The starting design is a 79-residue helical minibinder, modelled with its third helix lying against surface loops of thioredoxin from Serendipita.

Target sequence: MITEITSADQFRQVITQDAISIVDYHAPWCGPSKAILPMFAQLSELYNRINFYKVDVDEHAQLTQEAGARVYPTFIIYRGGAKVQTISGANPEGLTTLIKSAVRQA

Starting binder sequence: QPPIELNDRDRATLAAFREWAKTMPLASLRRRAGPGGPGTLRRTVEHLAFTQFPDADEARVDPLAAIARRLLREYLAAQ

This is the structural model for those sequences.
Amino acid sequence: MITEITSADQFRQVITQDAISIVDYHAPWCGPSKAILPMFAQLSELYNRINFYKVDVDEHAQLTQEAGARVYPTFIIYRGGAKVQTISGANPEGLTTLIKSAVRQA
Amino acid sequence: QPPIELNDRDRATLAAFREWAKTMPLASLRRRAGPGGPGTLRRTVEHLAFTQFPDADEARVDPLAAIARRLLREYLAAQ
Repeated sequence: MITEITSADQFRQVITQDAISIVDYHAPWCGPSKAILPMFAQLSELYNRINFYKVDVDEHAQLTQEAGARVYPTFIIYRGGAKVQTISGANPEGLTTLIKSAVRQA
Repeated sequence: QPPIELNDRDRATLAAFREWAKTMPLASLRRRAGPGGPGTLRRTVEHLAFTQFPDADEARVDPLAAIARRLLREYLAAQ
């Protein structure tokens, strides 16, 4: 299940956990970002050892800027308040590989 | 302030912006052309620039977004 981020406080709380989180910086006006979202949702149901989040880049412009997400979608893995890894663009194989790797480290 | 001279990358970014606008509902475009829309337009232009040119110059984004807003208003007026 993908959890939508609704506030900066929630975001900070979830990314500072010891658990591994992956965040989709999502732009609803961006075709590629919309196209990969169903696959991200499917992966979120398959891999429950990590936590899946989505940030709307327009509703949370400051979080998006601080993350350095300029191309959408951008996926970032967080643990303990640190970025672990980033991929940008709608890359299904890259996203799957990133998630499988993160699950192994969970 | 001086007019910006467009380079080839700027022209490619604005061309992509025109194509992007054709894919959007008119109501969505009107919101982005209005008073509350400049942040979203800037993010759209930035996305299009960095998608095509990962080493793009961030300093060019604001001038291009201003041009994109004018182009969007012209497009909407023609609809």

All structures and binding outcomes here are computed predictions, not measurements.

The binder gathers around the target's W29. Binder W20, in helix 1, hydrogen-bonds to its backbone, while M24 in a loop, R32 in helix 2, and T44 and H47 in helix 3 rest against it. H47 also touches target C30, V71 and Y72, and hydrogen-bonds to the Y72 backbone. On one side, binder T40 meets target D58, and binder R43 lies against target V57 and forms a salt bridge with D58. On the other, target R70 touches binder E46 and F50 and pairs with binder E58 in helix 4. Each mutant is built on, and compared with, the best design so far, called the incumbent.

The first mutant combines E46W and H47E in helix 3, and is predicted to be severely damaging. It has no reliable placement on the target, so its contacts cannot be read. The mutations remove an acid beside target R70 and put one among largely nonpolar target residues. Either could be costly, and the pair does not separate them.

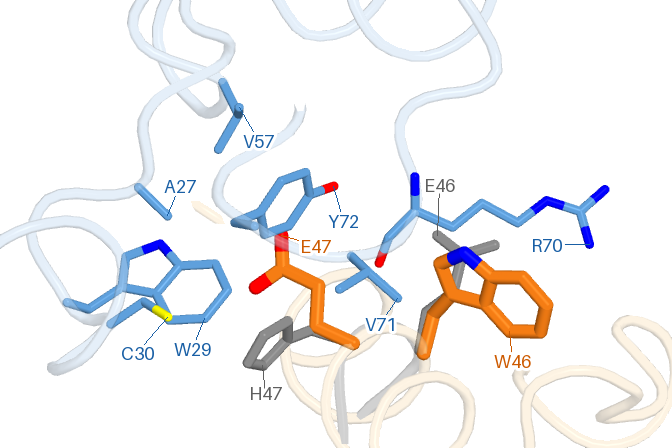
E46W and H47E laid onto the earlier design's pose near target W29, R70 and Y72, with old side chains gray, new ones orange and target residues blue. Dashes in these pictures mark polar contacts in a single prediction; the description keeps to bonds found in a majority of the models.

With E58D, in helix 4, predicted binding is essentially unchanged. The shorter acid still forms the salt bridge with target R70, suggesting that either length can serve. The incumbent keeps its glutamate.

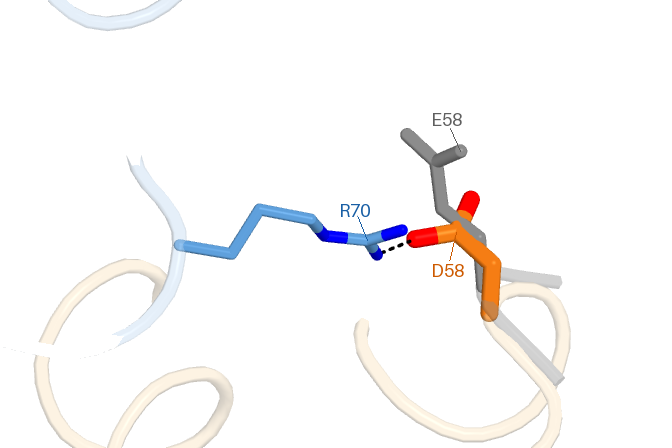
Binder mutation E58D beside target R70.

R43Y, in helix 3, is predicted to impair binding greatly. Arginine lies along target V57 and D58 and offers the latter an opposite charge. Tyrosine cannot make that salt bridge, a plausible reason why no dependable bound arrangement emerges.

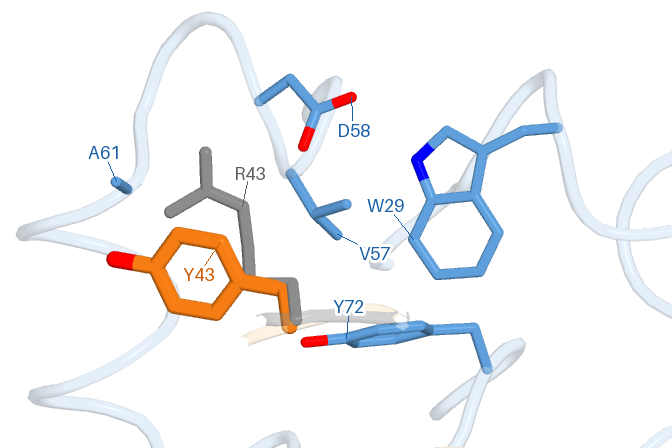
R43Y laid onto the earlier design's pose, with target V57, D58 and A61.

R43H, at the same position, is predicted to diminish binding sharply, and again the binder's placement is uncertain. Histidine is shorter than arginine and mostly uncharged. Together, the two replacements suggest that reach and positive charge matter opposite target D58, and R43 stays.

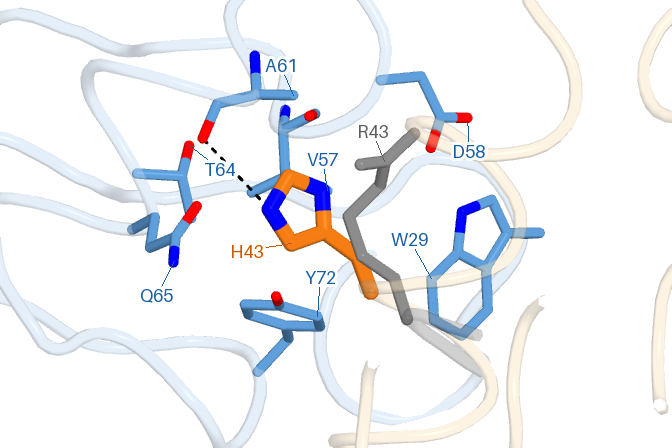
R43H with target V57, D58 and neighbouring residues.

The mutation H47V, in helix 3, is predicted to be highly damaging. Valine can neither reproduce histidine's side-chain hydrogen bond to the target Y72 backbone nor offer a ring to target W29 and V71. These losses are a likely cause, though the mutant complex is too uncertain to inspect.

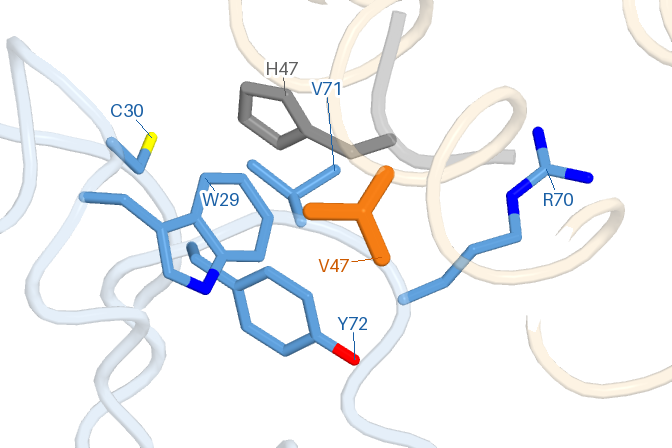
H47V among target W29, C30, V71 and Y72.

Changing the binder's loop with M24F reduces predicted binding. Phenylalanine rests against target W29 as methionine does, and binder T40 gains a contact with that tryptophan. The contacts do not explain the decline, although a rigid ring may fit less comfortably than a flexible chain.

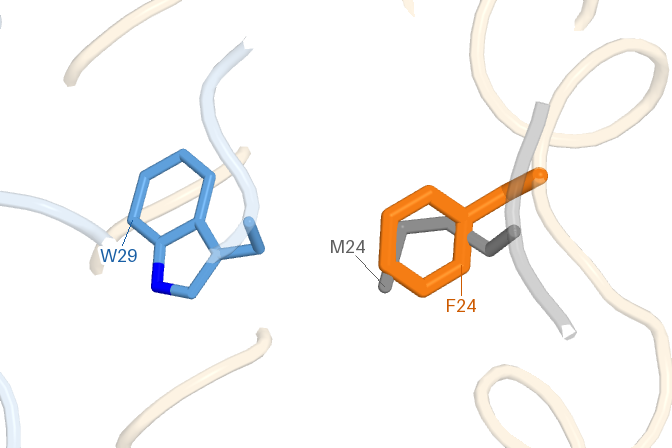
M24F next to target W29.

T44F, in helix 3, is predicted to impair binding severely. The small threonine sits directly against target W29, whereas the mutant finds no convincing position on the target. Phenylalanine probably needs more room than this site allows. The starting design remains the incumbent.

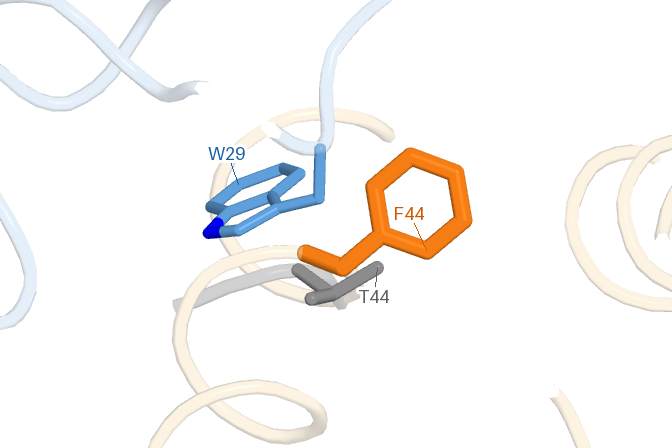
T44F beside target W29.

M24Q, in the loop, is predicted to improve binding. Methionine's nonpolar contact with target W29 gives way to a hydrogen bond with that residue's backbone. Glutamine has similar length and flexibility but ends in an amide, which may suit the exposed backbone of a target loop. This mutant becomes the incumbent.

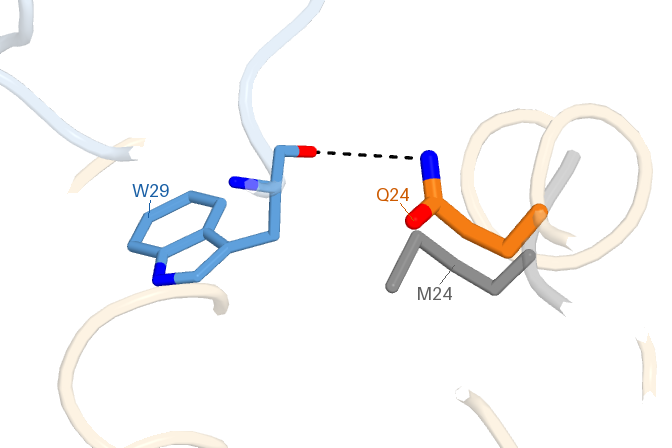
M24Q with target W29.

Pairing H47L with F50E in helix 3 greatly reduces predicted binding, and leaves no trustworthy model of the complex. Leucine cannot supply the side-chain hydrogen bond to target Y72, and glutamate removes the ring that lies against target R70. An acid near arginine might look attractive, but its own effect cannot be judged alongside the loss of H47.

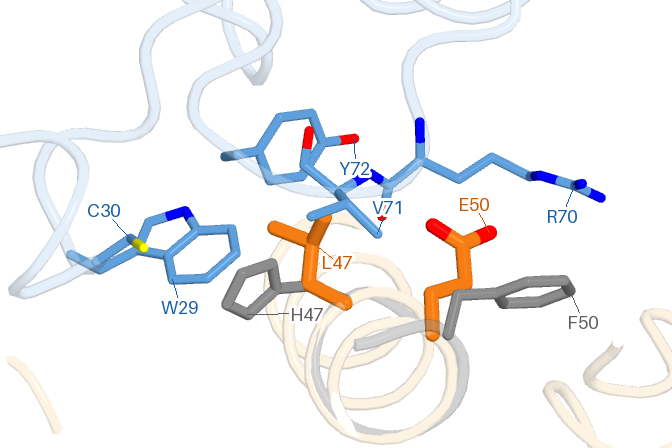
H47L and F50E laid onto the earlier design's pose, with target W29, R70, V71 and Y72.

T44V is predicted to be advantageous. Valine touches target W29 just as threonine does and has nearly the same branched shape, with a methyl in place of the hydroxyl. It probably gives the tryptophan a more hydrophobic neighbour without the bulk of phenylalanine. The incumbent now carries M24Q and T44V.

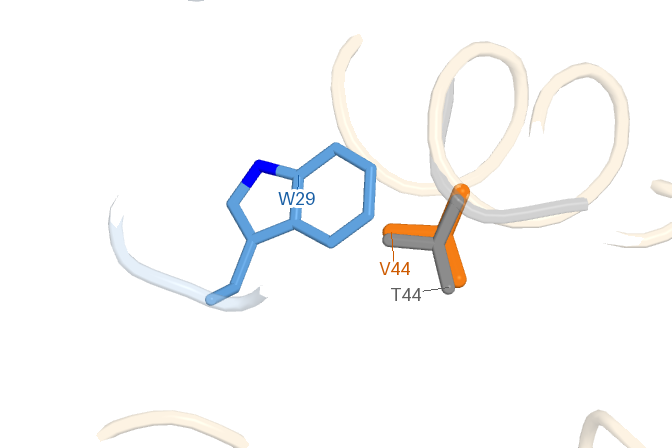
T44V against target W29.

One helical turn earlier, T40V is predicted to boost binding. Both side chains touch target D58, and the visible change is at binder R43, which gains packing against D58 while giving up contacts with target W29 and A61 and a hydrogen bond to the target V57 backbone. Valine may help seat the arginine against its acidic partner, which could outweigh those losses. T40V is carried forward.

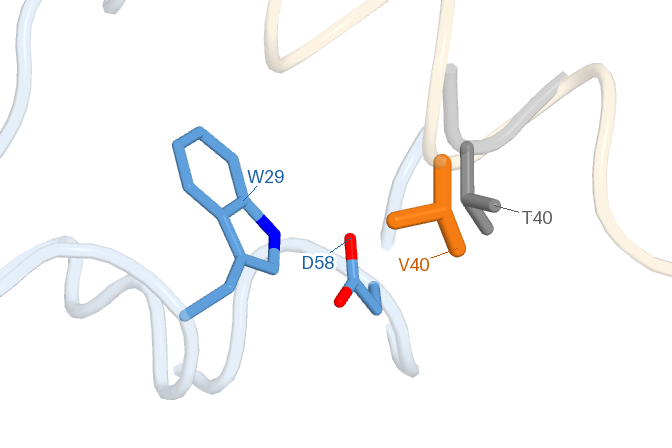
T40V with target W29 and D58.

T51S, further along helix 3, is predicted to be tolerated, with no clear gain. Threonine and serine each only graze target V71, so the missing methyl appears to matter little. The incumbent retains T51.

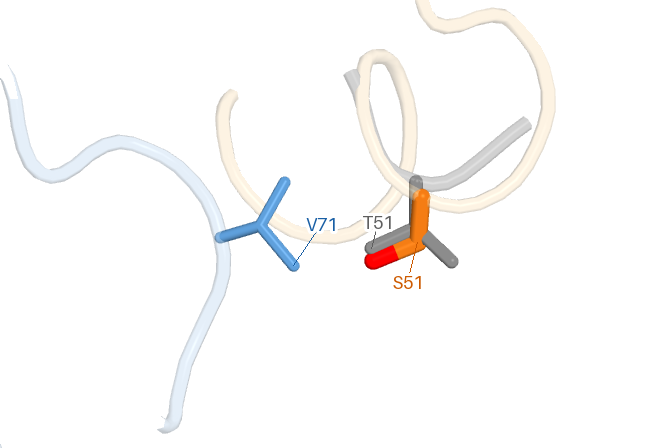
T51S near target V71.

Combining the loop reversion Q24M with R32I in helix 2 leaves predicted binding about the same. Methionine trades the backbone hydrogen bond for packing against target W29, and isoleucine loses arginine's faint contact with that residue. Given the earlier gain from glutamine, R32I may offset a loss, or the hydrogen bond may matter less with the two valines present. Neither mutation is kept.

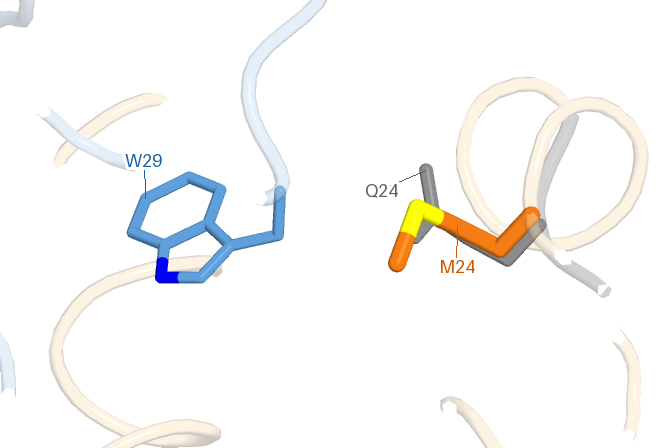
The Q24M mutation beside target W29.

P38R and F50L, made together in helix 3, are predicted to improve binding. Leucine keeps the contact with target R70 and also reaches target V71, while binder E58 loses its salt bridge to R70. Position 38 has no consistent target contact before or after, though replacing proline could affect the helix itself. The benefit may come from packing, folding or both, and both mutations join the incumbent.

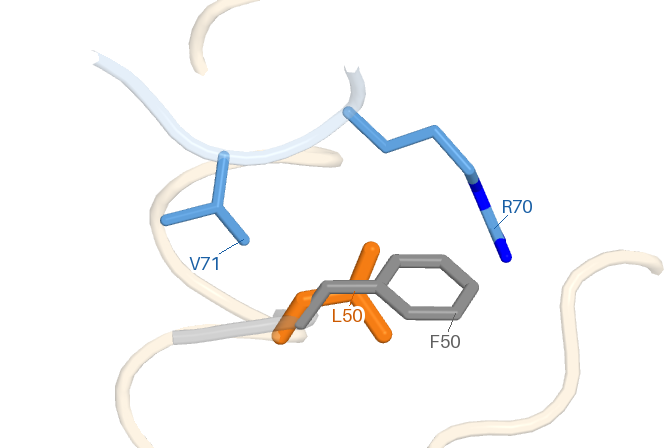
F50L with target R70 and V71.

Back in the loop, Q24K is predicted to diminish binding. Lysine keeps the hydrogen bond to the target W29 backbone and adds packing against that residue, and binder H47 gains a contact with target C30. These additions do not account for the decline. One possibility is that a charged group is harder to accommodate here than a neutral amide, and Q24 stays.

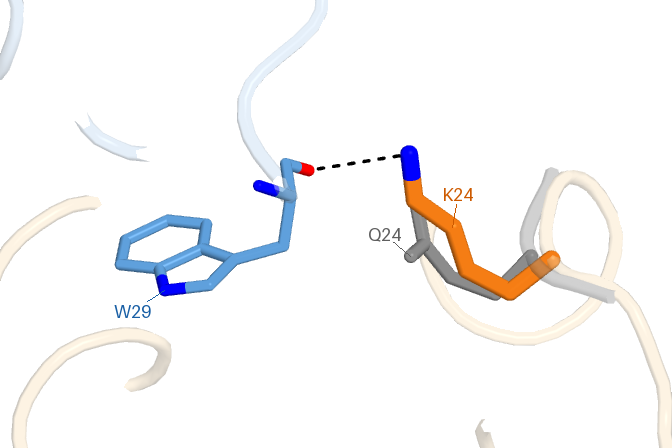
Q24K next to target W29.

With H47Y, predicted binding is sharply reduced. Tyrosine preserves the contacts with target W29, V71 and Y72 and adds target C30, while binder Q24 now also leans on W29. However, the hydrogen bond to the Y72 backbone disappears. Every mutant lacking H47 so far fares much worse, which suggests that the site needs a compact ring able to make this bond.

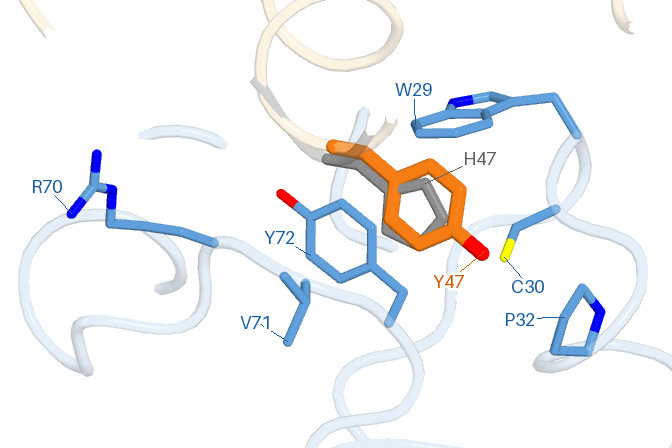
H47Y among target W29, C30, V71 and Y72.

V44P is predicted to be strongly damaging. Proline still touches target W29, but binder V40 and R43 lose their packing against target D58, and R43 comes to touch target W29 and Y72. Proline lacks the backbone amide hydrogen that a helix relies on, so it may distort helix 3 and displace its neighbours. The incumbent keeps V44.

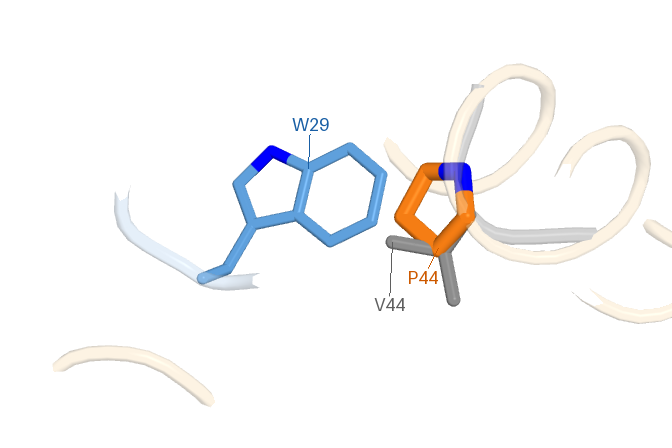
V44P beside target W29.

E58P, in helix 4, is predicted to be tolerated. In the incumbent, this glutamate only brushes target R70, and proline makes no lasting target contact. There seems to be little interaction left to lose, and with no clear gain the mutation is not adopted.

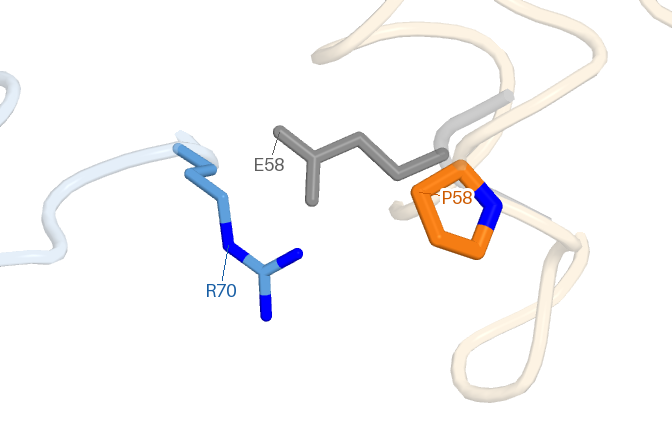
Binder mutation E58P with target R70.

The best design overall carries M24Q, P38R, T40V, T44V and F50L. Its predicted binding is greatly improved over the start, and its interface is modelled with confidence.

Final binder sequence: QPPIELNDRDRATLAAFREWAKTQPLASLRRRAGPGGRGVLRRVVEHLALTQFPDADEARVDPLAAIARRLLREYLAAQ

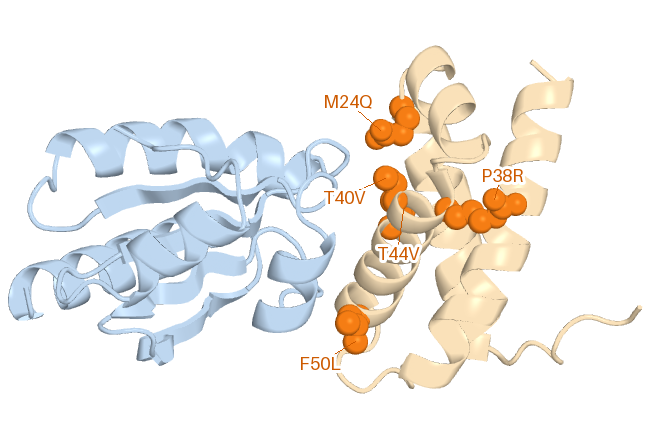
The whole final complex, with the target pale blue, the binder pale orange and side chains that differ from the start as orange spheres.

For this target, the predictions favor a helix that spans target W29, the V57 and D58 loop, and the loop from R70 to Y72. Two binder residues appear to anchor it: H47, whose ring packs among target W29, V71 and Y72 and bonds to the Y72 backbone, and R43, whose long, positive side chain pairs with target D58. Small hydrophobic valines are preferred to threonines at binder positions 40 and 44. Around target W29, binder W20 and a neutral glutamine at 24 hydrogen-bond to the backbone, with binder R32 resting alongside. At target R70, binder E46 supplies a salt bridge and L50 a nonpolar surface that extends to target V71, although leucine's predicted benefit is seen only together with P38R.

The predictions argue against replacing binder H47 or R43, placing a bulky ring or proline at 44, or putting phenylalanine or lysine at 24. Binder positions 51 and 58 accept the substitutions tried without benefit. Extra contacts alone do not secure better predicted binding, which tends to follow side chains that fit the available space while preserving the central hydrogen bond and charge pair.